Target, a bacterial Amphi-Trp domain-containing protein: MEKGREFEHRSLQDGNSIGGYLRALADGFERGELTFKGNGSSLTLNPGSLLEFTLRVESVGDHRRLVLTTEWSERSTTPAPDDLRIGQ

Starting nanobody: QVQLVESGGGLVQPGGSLRLSCAASGSIARYSLRGWYRQAPGKQRELVAHISTRGYITYADSVKGRFTISRDNAKNTVYLQMNSLKPEDTAVYYCNEEVLGDEPGTINPGGEYGSWGQGTQVTVSS

Predicted complex (target, then binder):
Amino acid sequence: MEKGREFEHRSLQDGNSIGGYLRALADGFERGELTFKGNGSSLTLNPGSLLEFTLRVESVGDHRRLVLTTEWSERSTTPAPDDLRIGQ
Amino acid sequence: QVQLVESGGGLVQPGGSLRLSCAASGSIARYSLRGWYRQAPGKQRELVAHISTRGYITYADSVKGRFTISRDNAKNTVYLQMNSLKPEDTAVYYCNEEVLGDEPGTINPGGEYGSWGQGTQVTVSS
Repeated sequence: MEKGREFEHRSLQDGNSIGGYLRALADGFERGELTFKGNGSSLTLNPGSLLEFTLRVESVGDHRRLVLTTEWSERSTTPAPDDLRIGQ
Repeated sequence: QVQLVESGGGLVQPGGSLRLSCAASGSIARYSLRGWYRQAPGKQRELVAHISTRGYITYADSVKGRFTISRDNAKNTVYLQMNSLKPEDTAVYYCNEEVLGDEPGTINPGGEYGSWGQGTQVTVSS
């Protein structure tokens, strides 16, 4: 079976470190290129011109969860009739 | 990679003060945390304080109100002012640079792109 590429990281972090990660992500979205490096591996993604963005916040009892999801297709960097245009 | 040079440790009586310095040379990450961890004999290394490239600060609860971290960007140096020192503060203090994003658009989790200093001893005893 062929597996997709993935990059996963789990750790306990304070707000200061989470803020830094989020700023690095913001740079990548604004530049159109996200690179994830760690554990001897590297994954580079090129978000398209328009992404599906979902923000979900849950608050149940003492438990809180914030989930940010972005989704897009990377079919081609060249414009095509049935694709979203990819800008620089 | 940054190289970190600590200074300022020593022997001091309870209630005394010390100021640690951590100067960095080499490549500067776009987003990082620089700060201090400490390790007493037989104990795990624990965070004392760190400051981000934008100046946001975290202190361990055990040092709040007594320790102050600050950054001099011109000298690429981070300082830890330690006041009202207690015997419980006795430890080797390590400077650390934790890289969160080394270049624009790059995310560096897991700590492998960071650096540690060699450590400086702080001893608080009568």

The site on the target combined a helical stretch from N16 to R31, a strand from L34 to G38, and loop residues including F7, H9 and N39. The nanobody's CDR1 and CDR2 lay mainly against the helix, while CDR3 reached both helix and strand. Numbering is sequential along each chain, with no antibody scheme. All structures and outcomes here were computed, and none was checked by experiment.

Substitutions are always in the nanobody. Each design was built on and compared with the reference, meaning the best sequence up to that point.

Y56W+L100F+G101Y made the modelled interface deteriorate sharply, leaving no reliable pose. Y56 had made a backbone hydrogen bond to target N16, L100 had rested on target S17, G20 and Y21, and G101 had grazed target A24. Added bulk may have crowded the helix, but no single substitution could be blamed.

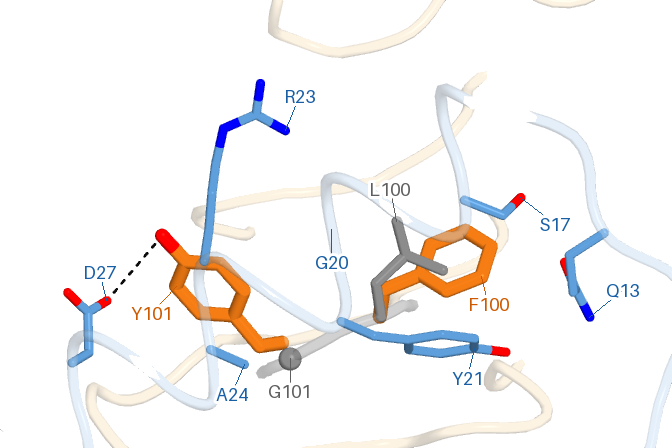
L100F and G101Y near target S17, G20, Y21 and A24, with old side chains gray, new ones orange and target residues blue. Dashes in these pictures mark polar contacts in a single prediction; the text follows the consensus of the predictions, so the two can differ.

R30H+P109F gave lower predicted affinity. H30 hydrogen-bonded to target D27 but gave up arginine's salt bridge, and neighboring Y31 lost its hold on D27 too. F109 gained a backbone hydrogen bond to target K37 while losing contact with target F7. Weaker pairing with the acidic D27 was a plausible cause.

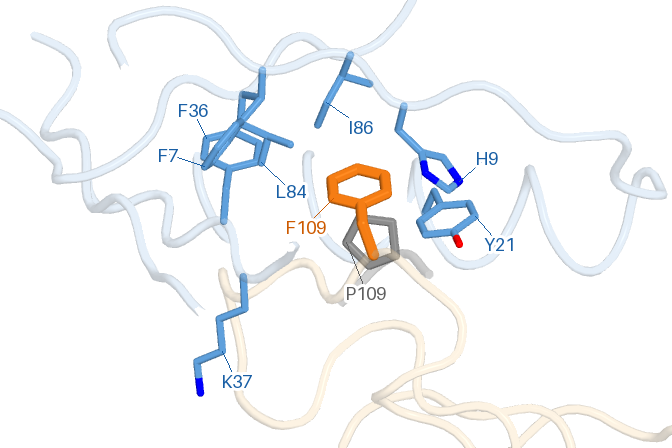
P109F near target F7, H9, Y21 and K37.

With R54W+P109F+E112N, the modelled interface improved, and this became the reference. R54 had sat beside target R23, positive against positive. Tryptophan removed that likely repulsion, lay against target N16, G20 and R23, and hydrogen-bonded to N16. F109 kept proline's contacts with target F7, H9 and Y21 and added the K37 backbone bond, which proline, lacking an amide hydrogen, cannot donate. N112 let go of the target's G38–G40 turn. The individual contributions were not separated.

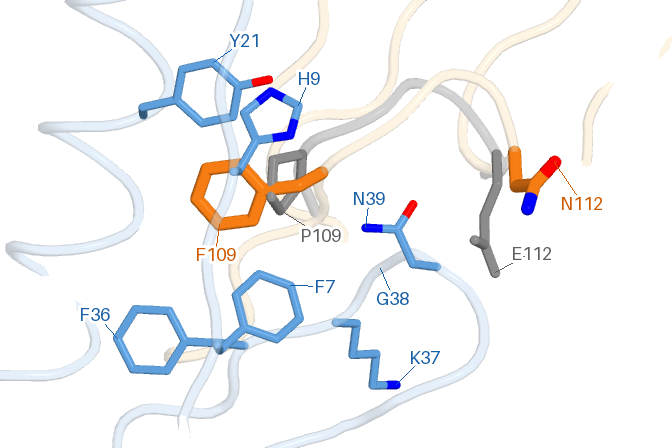
P109F and E112N near target F7, H9, Y21, K37, G38 and N39.

L100F alone raised predicted affinity and was carried forward. Phenylalanine touched the same target residues as leucine, S17, G20 and Y21, but its flat ring probably covered the space over the glycine better. Elsewhere, R30 and G105 gained contacts with target D27, while Y31 and H50 lost hydrogen bonds. The result pointed toward Y56W or G101Y as the trouble in the first design, although the background differed.

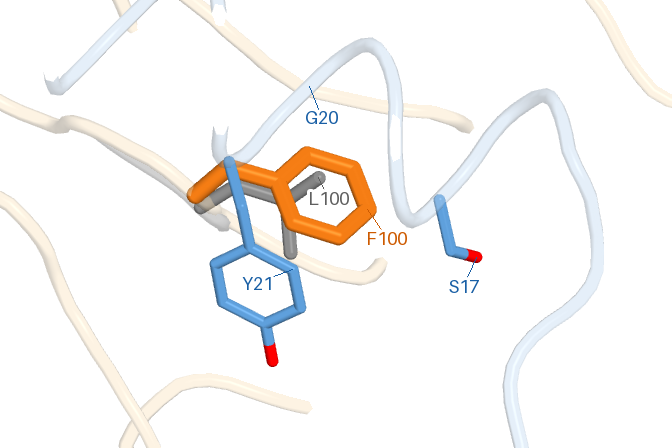
L100F beside target S17, G20 and Y21.

Predicted affinity fell with N108W+Y113D. W108 leaned on target K37, which asparagine had only brushed, but D113 abandoned tyrosine's contact with that lysine and formed no steady salt bridge. An aromatic ring along the lysine's hydrocarbon stem may have been more useful at 113 than an opposite charge.

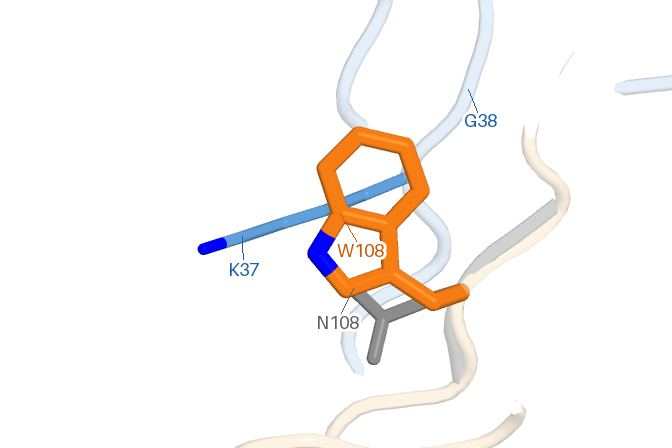
N108W beside target K37 and G38.

L33Q+N108W produced a large drop in predicted affinity. W108 again met target K37, whereas Q33 only skimmed target N16, where leucine had packed. Contacts from R30 and G105 to target D27 also slipped, despite gains elsewhere. Losing a hydrophobic side chain at 33 may have been costly, though W108 was also suspect.

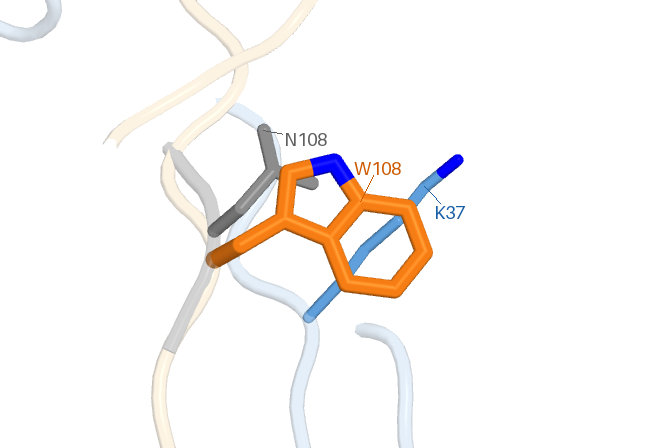
N108W next to target K37.

The modelled interface deteriorated badly with L33N+W54S+F109L. N33 hardly reached target N16, and S54 gave up tryptophan's coverage of target G19, G20 and R23. L109 kept phenylalanine's contacts and added target F36, so the small polar residues facing the helix were the likelier problem.

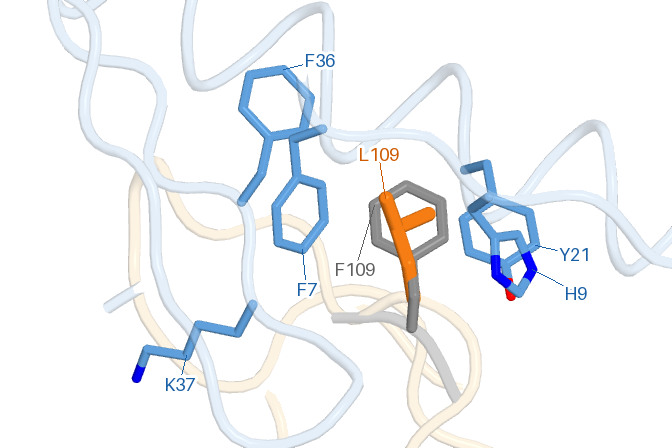
F109L among target F7, H9, Y21, F36 and K37.

R30Y+N108M+Y113Q lowered predicted affinity. Y30 lost the salt bridge to target D27, and Q113 left target K37, which M108 now touched. New polar contacts, including a salt bridge from D102 to that lysine, apparently did not compensate.

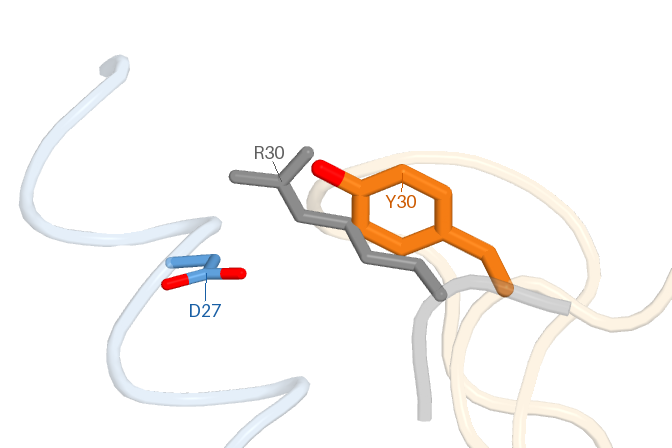
R30Y beside target D27.

For W54D+F109L+G114Q, predicted affinity was lower. Aspartate might seem a natural partner for target R23, yet D54 scarcely reached it and surrendered the ring's packing. L109 again kept its contacts and added target F36, while position 114 made no lasting contact either way. I read this as position 54 needing surface coverage more than opposite charge.

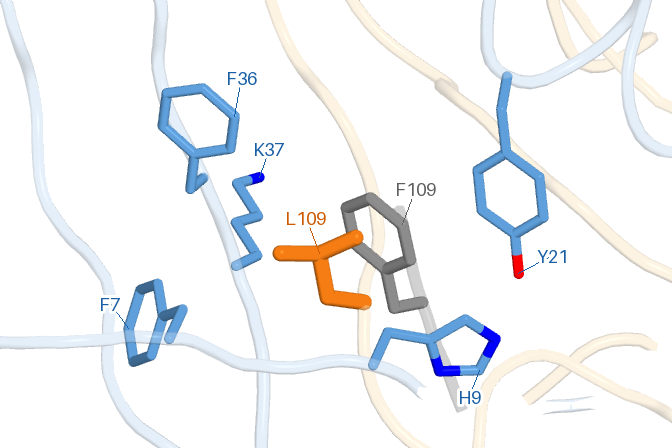
F109L near target F7, H9, Y21, F36 and K37.

Y31K+L33I+I107F left the modelled interface far worse, with no dependable pose. Y31 had covered target R23, A24 and D27, and L33 had touched target N16. I107 had nestled against target A24, L25 and F36 while its backbone paired with the strand. Phenylalanine may have overfilled that space, or lysine may have been repelled by R23, but neither idea could be checked.

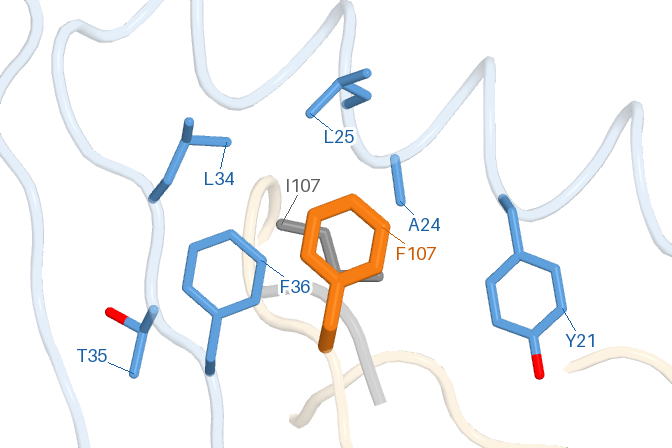
I107F near target Y21, A24, L25 and F36.

P104R by itself reduced predicted affinity greatly. Proline had packed against target R31, whereas arginine made only a backbone hydrogen bond to it, and contacts from R30 and G105 to target D27 disappeared. Facing like charges and a less rigid loop were both reasonable explanations.

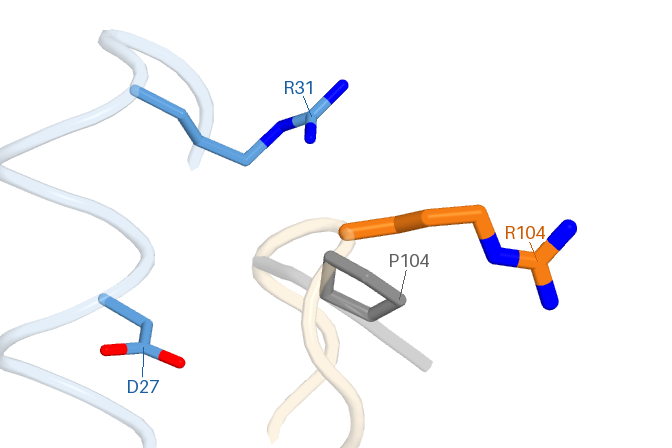
P104R near target D27 and R31.

After P104A+G105A, predicted affinity was much lower and the model found no convincing pose. Besides proline's contact with target R31, this segment had supplied G105's backbone hydrogen bonds to target D27 and T35. Since alanine is uncharged, the result suggested that the shape of the proline–glycine pair mattered.

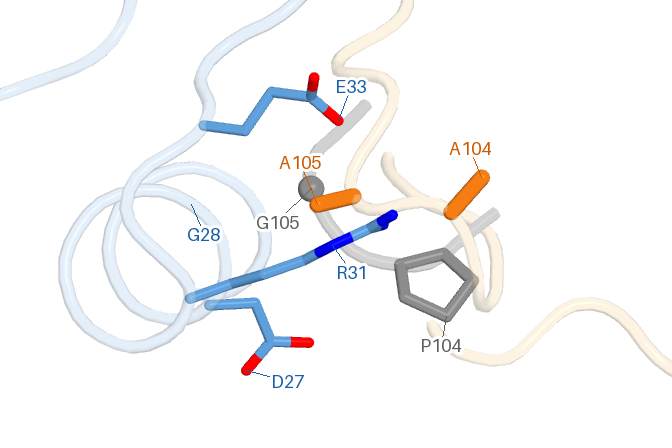
P104A and G105A near target D27, G28, R31 and E33.

L33F left predicted affinity essentially unchanged, and the reference stayed. Phenylalanine rested on target N16 as leucine had, suggesting room for a larger hydrophobic group but no reward for it.

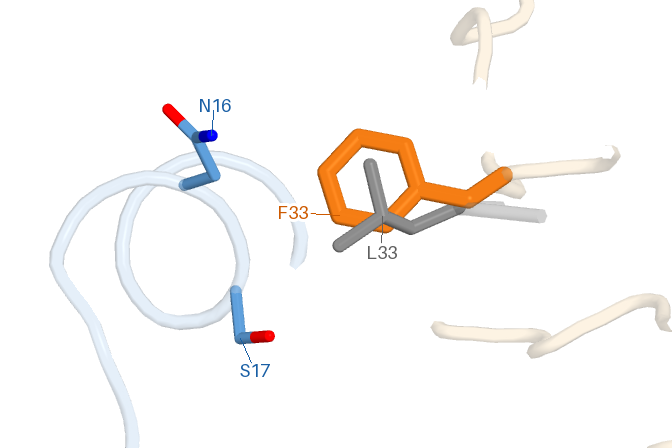
L33F beside target N16 and S17.

T58S made no appreciable difference to the modelled interface and was not kept. Serine lost threonine's hydrogen bond to target N16, so that bond probably contributed little.

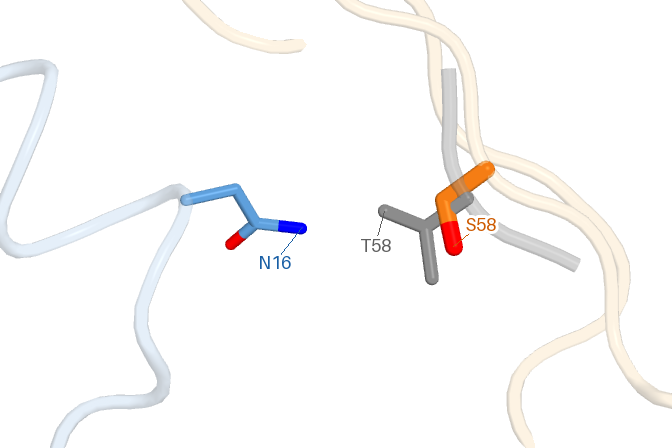
T58S beside target N16.

Y31E caused the modelled interface to deteriorate. Glutamate still touched target R23 and A24 but lost target D27, against which R30 also stopped packing. A negative charge so near D27 was probably unwelcome, as was losing the ring.

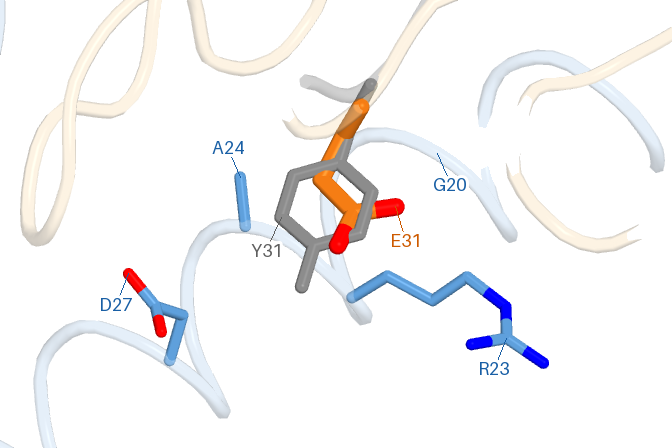
Y31E near target G20, R23, A24 and D27.

E98Q+N112E gave higher predicted affinity and became the reference. Restoring glutamate at 112 recovered packing on target G38 and hydrogen bonds to the backbone of target N39 and G40, a good use for a carboxylate. Position 98 had no steady target contact before or after. E112 was therefore the more visible explanation, though removing the charge at 98 may also have helped.

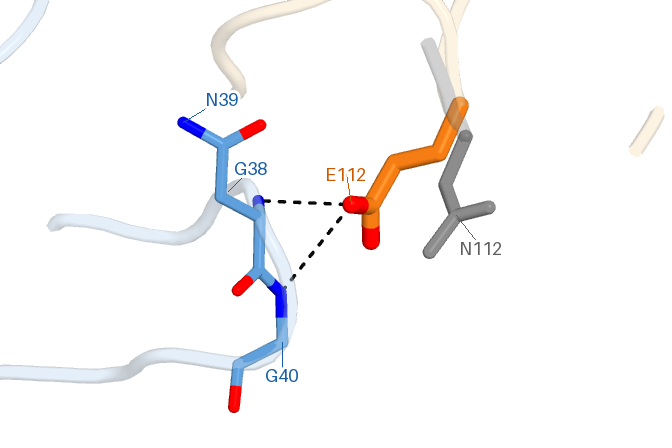
N112E beside target G38, N39 and G40.

Predicted affinity went down with F100Y+G110E. Y100 kept the ring's contacts and added a hydrogen bond to target S17. E110, like the glycine, barely met the target, but E112 lost its bond to target N39. The new glutamate may have displaced its like-charged neighbor, or the tyrosine hydroxyl may have been costly to bury.

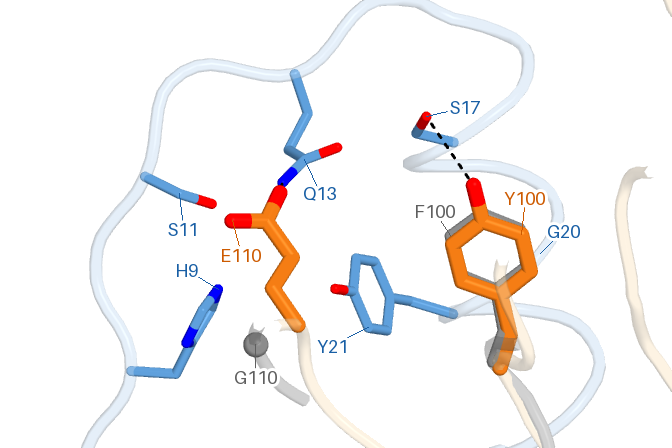
F100Y and G110E near target H9, S17, G20 and Y21.

The best design overall was R54W+E98Q+L100F+P109F relative to the start. Its predicted affinity was much higher, with moderate confidence in the modelled interface.

Final nanobody: QVQLVESGGGLVQPGGSLRLSCAASGSIARYSLRGWYRQAPGKQRELVAHISTWGYITYADSVKGRFTISRDNAKNTVYLQMNSLKPEDTAVYYCNEQVFGDEPGTINFGGEYGSWGQGTQVTVSS

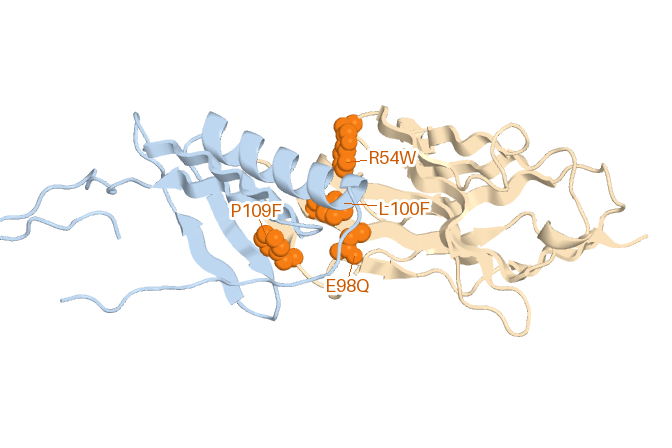
The final complex, with the target pale blue, the nanobody pale orange and side chains differing from the start as orange spheres.

For this target, the predictions favored broad aromatic side chains over the helix: W54 against target G20 and R23, F100 against target S17, G20 and Y21, and Y31 against target R23, A24 and D27. They also favored R30 paired with target D27, and leucine or phenylalanine at 33.

Along the target's strand, the preferred arrangement kept P104 and G105 intact, I107 tucked against target A24, L25 and F36, and a hydrophobic residue at 109 with a free backbone amide. E112 held the target's N39–G40 backbone, and Y113 covered target K37. The clearest things to avoid were arginine at 104 and glutamate at 31. Small or polar residues at 33 and 54, and larger ones at 101, 107 or 108, also looked unfavorable, though they were only tried alongside other substitutions.